# Editing a minibinder against a Sphingomonas methyltransferase domain

The target is a methyltransferase type 11 domain-containing protein from Sphingomonas.

Target sequence: MVTTPDSLERKSRIDGLLEALGDVAGKQVVDIGCGEGAVARALAERGAEVTGVDPFIQGTDRTELGQGSFRLELGQADALPLPDASADIVLFVYSLHHVPGARMGGALQEARRVLKPGGTLCVAEPVADGPAQYVMAPYHDETAVRADALAALSAHAAPAFGSETVAFFAEPRIFEGGFDAYAAEAISNMRYNGYSEEAATSDEVRRRFDEMVAIHGTTLDQPVRMNLYR

Starting binder: MSLIIEIKPYKGAYYVKVEDYATGSELSNKQAEDKEEAEKILKSYGLKNKAIFDELIKLLEKRGIEVKFVLKDDGEVEIL

Modelled complex:
Amino acid sequence: MVTTPDSLERKSRIDGLLEALGDVAGKQVVDIGCGEGAVARALAERGAEVTGVDPFIQGTDRTELGQGSFRLELGQADALPLPDASADIVLFVYSLHHVPGARMGGALQEARRVLKPGGTLCVAEPVADGPAQYVMAPYHDETAVRADALAALSAHAAPAFGSETVAFFAEPRIFEGGFDAYAAEAISNMRYNGYSEEAATSDEVRRRFDEMVAIHGTTLDQPVRMNLYR
Amino acid sequence: MSLIIEIKPYKGAYYVKVEDYATGSELSNKQAEDKEEAEKILKSYGLKNKAIFDELIKLLEKRGIEVKFVLKDDGEVEIL
Repeated sequence: MVTTPDSLERKSRIDGLLEALGDVAGKQVVDIGCGEGAVARALAERGAEVTGVDPFIQGTDRTELGQGSFRLELGQADALPLPDASADIVLFVYSLHHVPGARMGGALQEARRVLKPGGTLCVAEPVADGPAQYVMAPYHDETAVRADALAALSAHAAPAFGSETVAFFAEPRIFEGGFDAYAAEAISNMRYNGYSEEAATSDEVRRRFDEMVAIHGTTLDQPVRMNLYR
Repeated sequence: MSLIIEIKPYKGAYYVKVEDYATGSELSNKQAEDKEEAEKILKSYGLKNKAIFDELIKLLEKRGIEVKFVLKDDGEVEIL
């Protein structure tokens, strides 16, 4: 079992993905759980042909971005609207742990199905540790669903591929505006998550935020684990 | 460089988060005590047109939670 290193290099989410994936120009990429398409857009800017799939979005027309493009499409992770062996890269970016546990195996089987022989599956998950998790835990503890995602990778992805590589980085989260900046962001994220404003802005969360800022300053790191399968 | 900017209201103030468009790297996340201070922050990143700022604030008041946009090198704005 590969464990989180004692110290991690700080990287943006996109830089962390690109370091692991290499050059994506000209590649067919599927982003499962793409949300509003930030990752899809960023990879398309770098020349990839991206299809984002998400169960809670309206689809988009294909947007051309220089030599790449992206399109977002309504769909389920375990029933992708994509042909066999059509993708060079399949991504779950902070999204596998949102797939219901009973459907995670099916989602990983669909990833294998749409990947070409020699294609890469990349799964990026926030680690349930570090200062950002400590502040968030009282109102939004994803430890169990993140453990379920890791178990699903061991059960369903690792046997379906020839190799596994694990990498780590820290995504910095910036709160120069103090706790109220943190609270504003937590409130904006309620539309995607099942917690209340009262819980996210409680005295306990404020106390934890102040404690972490006293130790770390106003940049609170989120460790990220990436599993790559080829 | 182009930026992604979010403005969020909370307890009578505004919280302005700035990210690098190309990488998604967070660059800043600061309090503006009022609209004037929010405009000053945005001017420092190249948003010079007050009419565009006023439209962003009107949109924020309509949406209630946040407004998110791309601020391009030339000062043009693309609402997200």

All structures and binding effects described here are computed, not measured.

## K17I+E66S

Problem: What happens when two charged binder residues become uncharged?

Solution: K17I+E66S is predicted to be very harmful. K17 forms a salt bridge with target E185, and E66 with target R191. Neither replacement can pair this way, and the candidate has no reliable placement on the target. Either loss could be responsible.

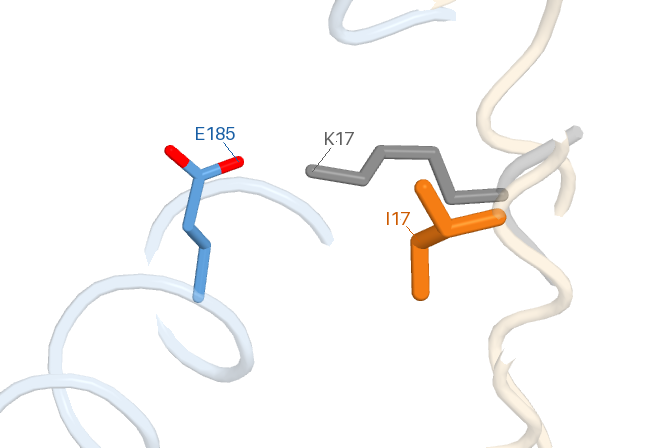
K17I near target E185, with the old side chain gray, the new one orange and target residues blue. Throughout, dashed lines are the polar contacts of just the one model drawn; the text follows the consensus of the predictions, so the two can differ.

## L80Y

Problem: Does an aromatic ring at the binder's C-terminus matter?

Solution: L80Y is predicted to be neutral. Neither leucine nor tyrosine touches the target consistently, so the starting design remains the running best.

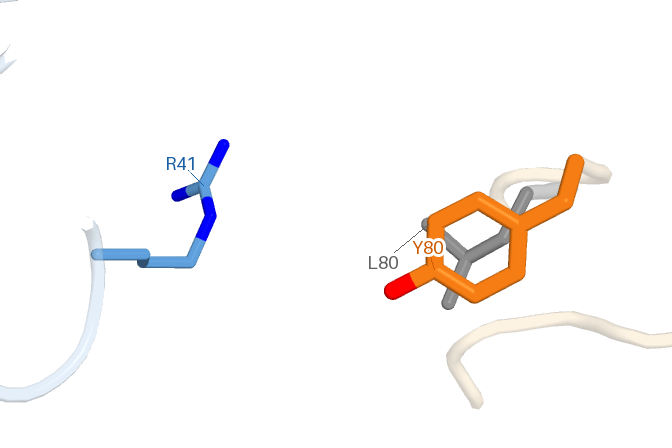
L80Y, shown with target R41.

## Y10H+Q31E

Problem: How do histidine in the binder's first strand and glutamate in its third fare?

Solution: Y10H+Q31E is predicted to destabilize the complex severely, leaving no dependable binding mode. Y10 lies against D180, A183 and I187 on a target helix, while Q31 only grazes target G177. Histidine may cover the helix less well, or glutamate may be repelled by this acidic region.

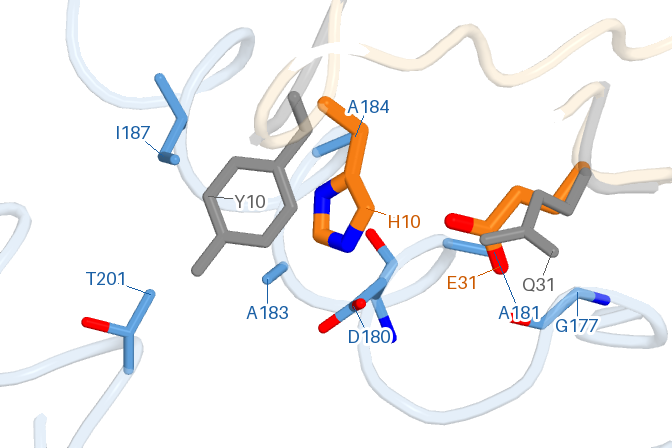
Y10H+Q31E laid onto the earlier pose, with target residues including G177, D180, A183 and I187.

## G24L+Q31R

Problem: What follows from leucine in a binder loop and arginine in the third strand?

Solution: G24L+Q31R is predicted to be beneficial and becomes the running best. G24 merely brushes target S12, whereas L24 nestles against target I14 and A38. R31, like glutamine, hardly reaches target G177. Binder Y21 and T23 gain backbone hydrogen bonds to target R41 and I14, respectively, while binder S28 loses its bond to target E176. The new hydrophobic packing is a plausible cause, although neither edit is tested alone.

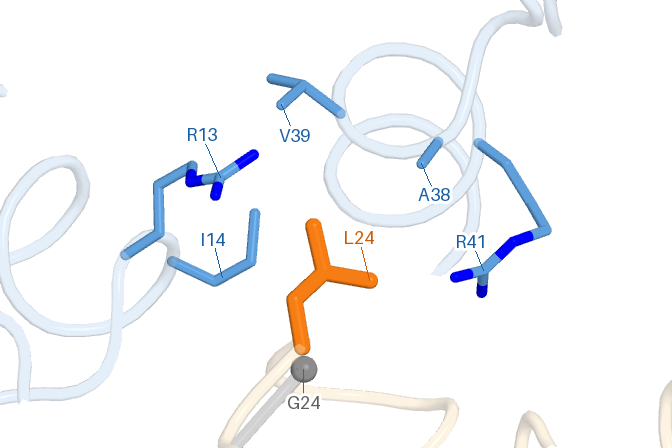
G24L among target R13, I14, A38, V39 and R41.

## K11D+N29L

Problem: What if a loop charge is reversed and a strand asparagine becomes hydrophobic?

Solution: K11D+N29L is predicted to be highly deleterious. Binder position 11 trades one like-charge neighbor, target R206, for another, target D180. L29 keeps the backbone pairing with target E176 and G177 and rests against target F175 and A181, but loses asparagine's packing and hydrogen bond with target I174. That missing bond or the new repulsion may explain the decline.

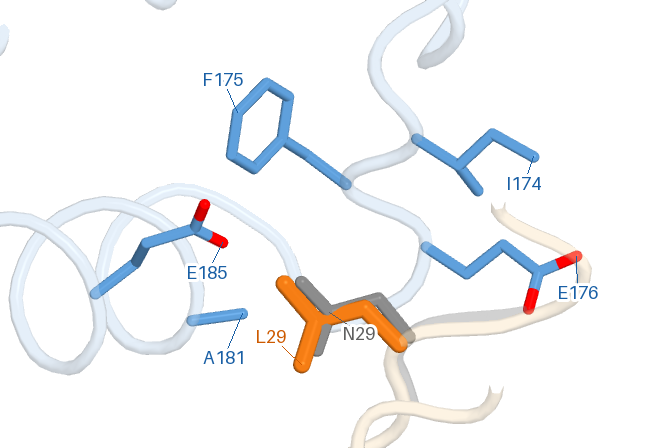
N29L with target I174, F175, E176, A181 and E185.

## K11H+A22V

Problem: What do histidine and valine do in these binder loops?

Solution: For K11H+A22V, the prediction is strongly damaging. H11 sheds lysine's like-charge encounter with target R206 and makes no lasting contact, while V22 retains the backbone hydrogen bond to target R46. These contacts do not explain the drop.

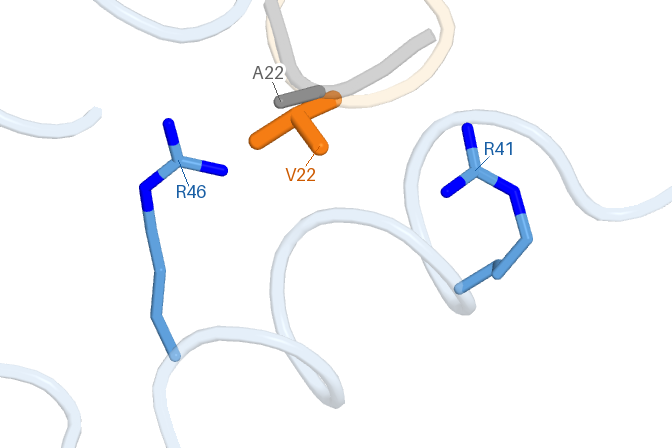
A22V beside target R41 and R46.

## E66Q

Problem: Does the charge at binder position 66 matter?

Solution: E66Q is predicted to be harmless, but is not kept. In the running best, E66 only skims target S188, and Q66 has no consistent partner. Binder K8 also loses its packing against that serine, with little apparent cost.

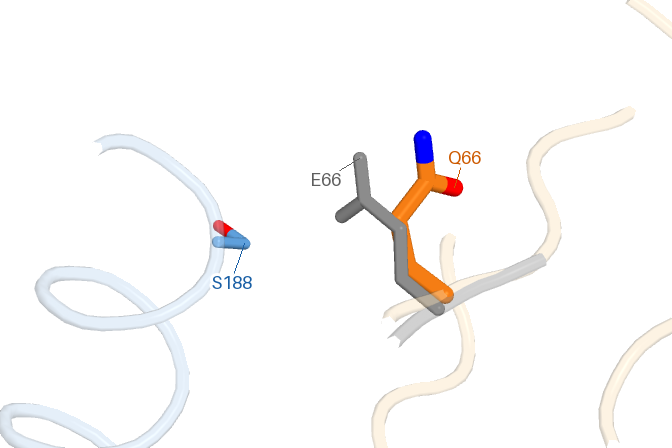
E66Q near target S188.

## Y21L

Problem: What happens when a loop tyrosine becomes aliphatic?

Solution: Y21L is predicted to be tolerated, leaving the running best unchanged. Leucine still leans on target R41, though the backbone hydrogen bond to it disappears. New salt bridges, from binder K68 to target E36 and binder E78 to target R41, may compensate.

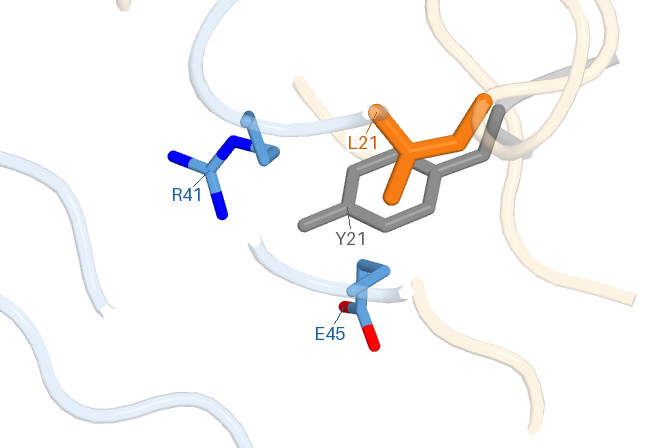
Y21L beside target R41 and E45.

## K30R

Problem: How does arginine compare with lysine in the binder's third strand?

Solution: The predicted effect of K30R is neutral, and lysine stays. Both long, positive side chains lie against target E176, which suggests they do the same job.

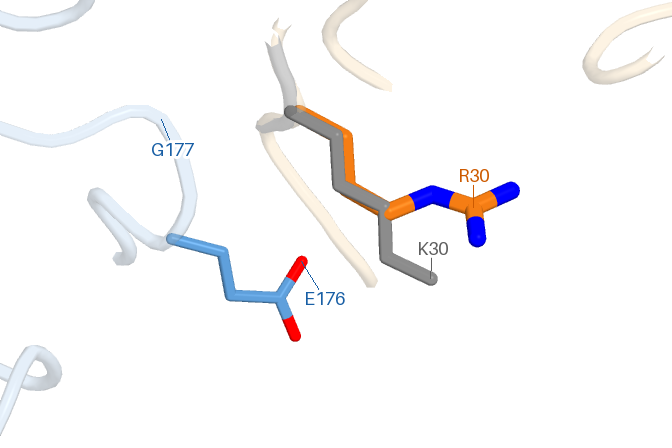
K30R with target E176 and G177.

## Y10T+E66D

Problem: What comes of shortening two binder side chains?

Solution: Y10T+E66D is predicted to be severely harmful, and the candidate cannot be placed reliably. Threonine is probably too small to replace tyrosine across target D180, A183 and I187. Since E66 only brushes target S188 and accepts glutamine, Y10T is the likelier cause, though it is not isolated.

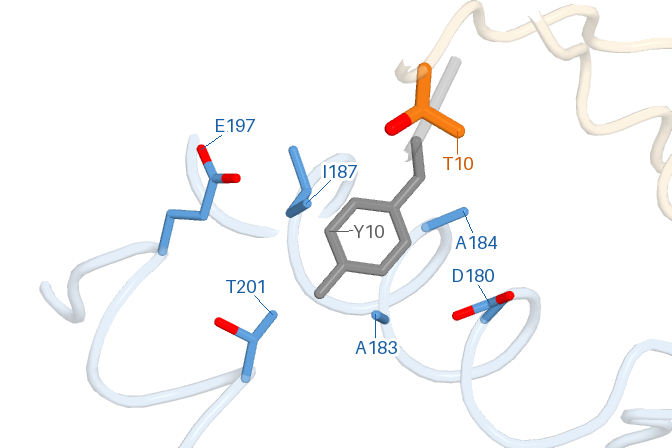
Y10T with target residues including D180, A183, A184 and I187.

## Y21S+S28K

Problem: What if a loop side chain shrinks while a strand side chain grows?

Solution: Y21S+S28K is predicted to destabilize the complex greatly. S21 gives up tyrosine's packing and backbone hydrogen bond with target R41, and K28 loses serine's faint contact with target I174 and E176. The binder shifts, and its K8 and K30 no longer rest on target S188 and E176, respectively. Given that leucine is tolerated, position 21 may need bulk, but S28K could also contribute.

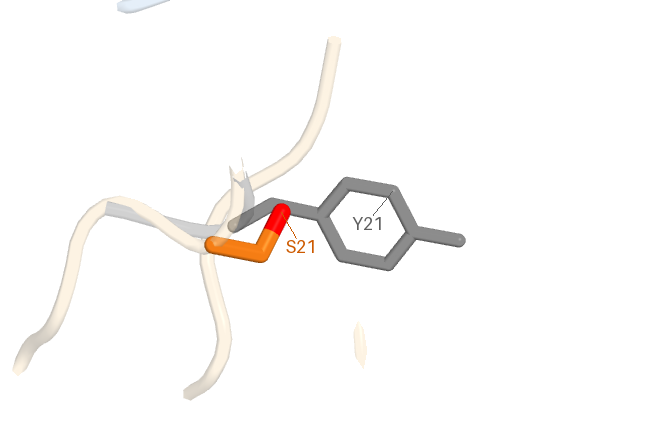
Y21S, with the old binder laid onto the new pose and no target residue close enough to draw.

## N29S+K30L

Problem: How do serine and leucine fare side by side in the third strand?

Solution: N29S+K30L is predicted to be deleterious. S29 preserves asparagine's hydrogen bonds to target I174, E176 and G177 and adds packing against target F175. L30 still touches target E176, but lacks a positive charge to complement it. That may matter, although the contacts offer no clear explanation.

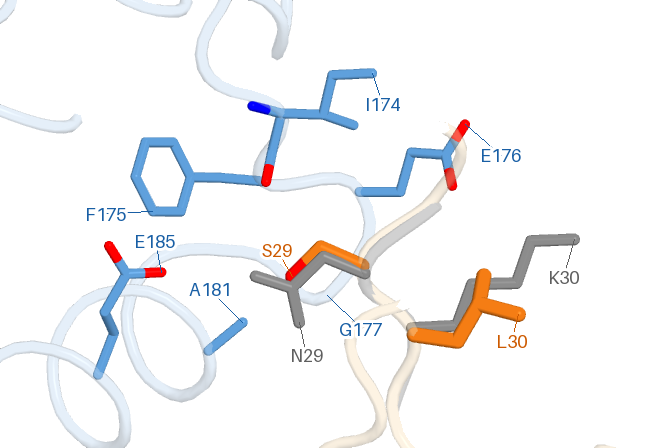
N29S+K30L along target I174 to G177, with target A181 and E185.

## K8A+S25G

Problem: What results from trimming a strand lysine and a loop serine?

Solution: K8A+S25G is predicted to be neutral and is not carried forward. K8 stretches across target A184, E185 and S188, a surface alanine scarcely reaches. G25, like serine, grazes target S12. Elsewhere, binder E6 gains a hydrogen bond to target S188 and binder N29 loses packing against target I174, so gains and losses may cancel.

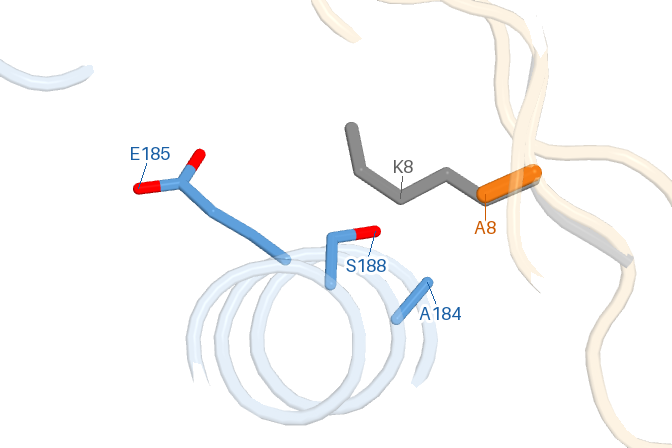
K8A with target A184, E185 and S188.

## R31I

Problem: What does a branched hydrophobic side chain do at binder position 31?

Solution: R31I is predicted to be very damaging. Arginine hardly touches target G177, whereas isoleucine presses against target D180. Binder K8 loses its packing against target A184 and E185, although binder K11, N29 and K30 gain polar contacts. Replacing a positive group with a nonpolar one beside an aspartate may outweigh those gains.

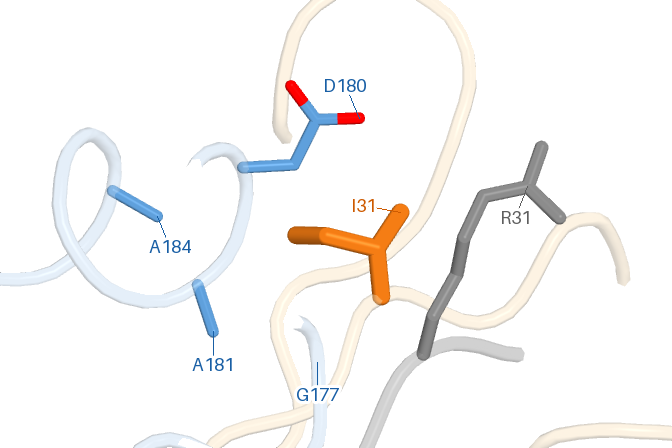
R31I with target G177, D180, A181 and A184.

## S25G

Problem: What does the loop glycine do by itself?

Solution: S25G is predicted to be advantageous and joins G24L+Q31R in the running best. Both residues only skim target S12, so contacts do not explain the gain. Glycine may let the loop carrying binder L24 adopt a less strained shape. The result also suggests that K8A offsets this benefit when the two are combined.

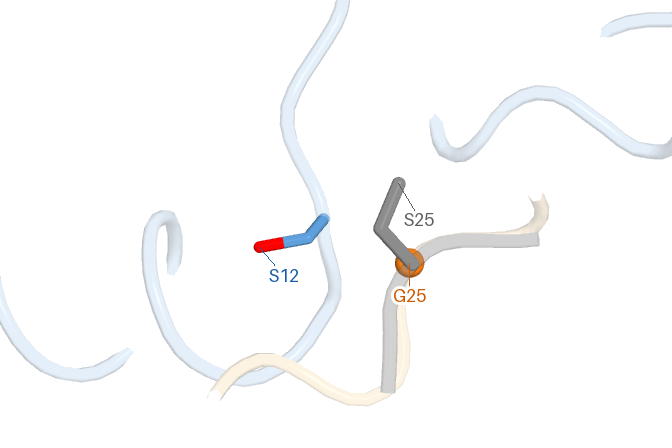
S25G near target S12.

## K17Y+E26R

Problem: What if a strand lysine becomes aromatic and a loop glutamate turns positive?

Solution: K17Y+E26R is predicted to be harmful. Y17 exchanges lysine's salt bridge with target E185 for packing there and a hydrogen bond to the backbone of target A181. R26 takes over that bridge, but loses glutamate's bridge to target R173 and its hydrogen bond to the backbone of target I174. It also puts like charge beside R173, so the original charge pairing probably fits better.

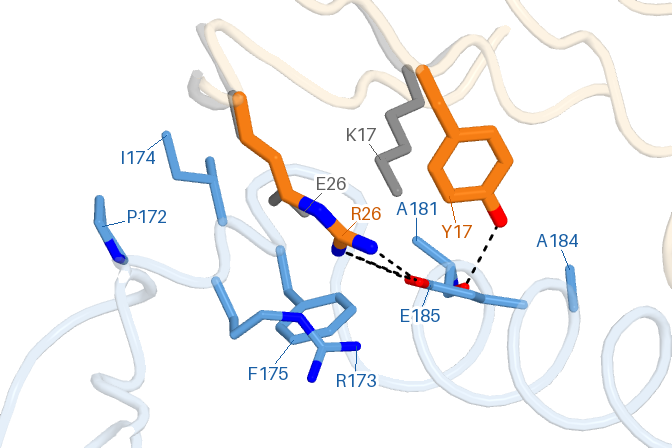
K17Y+E26R with target residues including R173, I174, A181 and E185.

## A22L

Problem: How does a larger side chain fare at binder position 22?

Solution: A22L is predicted to be harmless, and alanine stays. The backbone hydrogen bond to target R46 persists, and both L22 and binder Y21 now touch target E45. Y21 loses its backbone hydrogen bond to target R41, perhaps balancing the added packing.

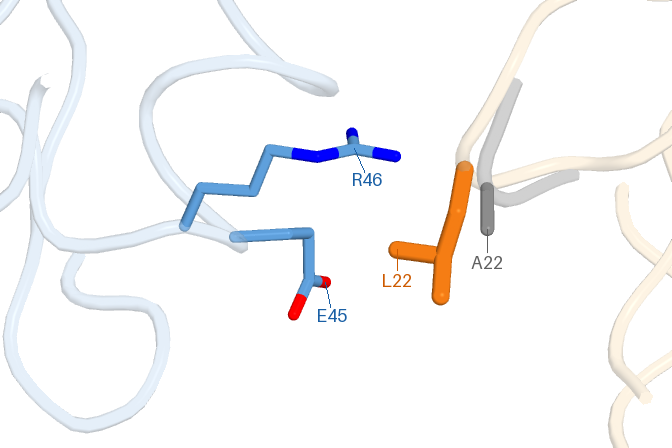
A22L beside target E45 and R46.

## K8R

Problem: How does arginine compare with lysine in the binder's first strand?

Solution: K8R is predicted to be tolerated, without displacing the running best. Arginine keeps the packing against target A184, E185 and S188, adding a salt bridge to E185 and a hydrogen bond to S188. Such bonds compete with water, which may limit their value.

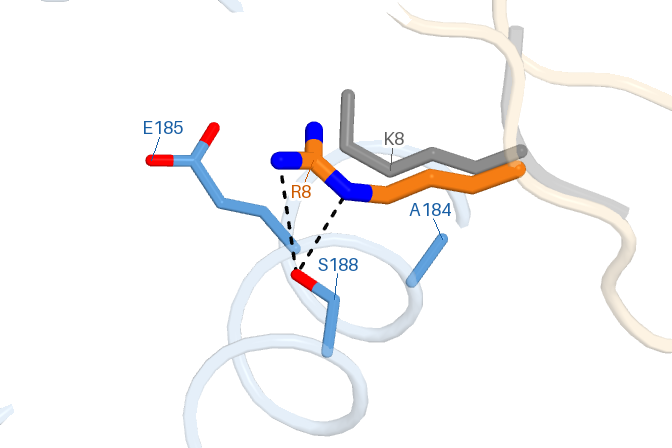
K8R with target A184, E185 and S188.

## G24L+S25G+Q31R

The best design overall carries G24L+S25G+Q31R. It is predicted to bind far better than the starting binder, and its interface is modelled with confidence.

Final binder: MSLIIEIKPYKGAYYVKVEDYATLGELSNKRAEDKEEAEKILKSYGLKNKAIFDELIKLLEKRGIEVKFVLKDDGEVEIL

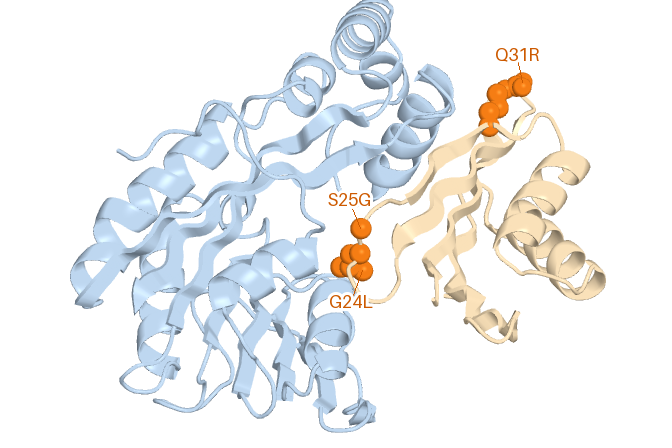
The final complex, with the target pale blue, the binder pale orange and side chains that differ from the start as orange spheres.

The predictions favor a binder that covers the target helix from D180 to S188 with the aromatic Y10 and Y15 and a long lysine or arginine at position 8. They also favor complementary charges, with binder K17 facing target E185 and binder E26 facing target R173. Binder N29 hydrogen-bonds along target I174 to G177, followed by a positive residue at 30 and arginine at 31. In the binder's loop, the preferred pattern is tyrosine or leucine at 21 against target R41, leucine at 24 against target I14, A38 and V39, and glycine at 25.

The clearest edit to avoid is R31I. Every candidate that changes binder Y10, K11, K17, E26 or N29 is also predicted to bind worse, as is Y21S+S28K, though these warnings all rest on paired edits.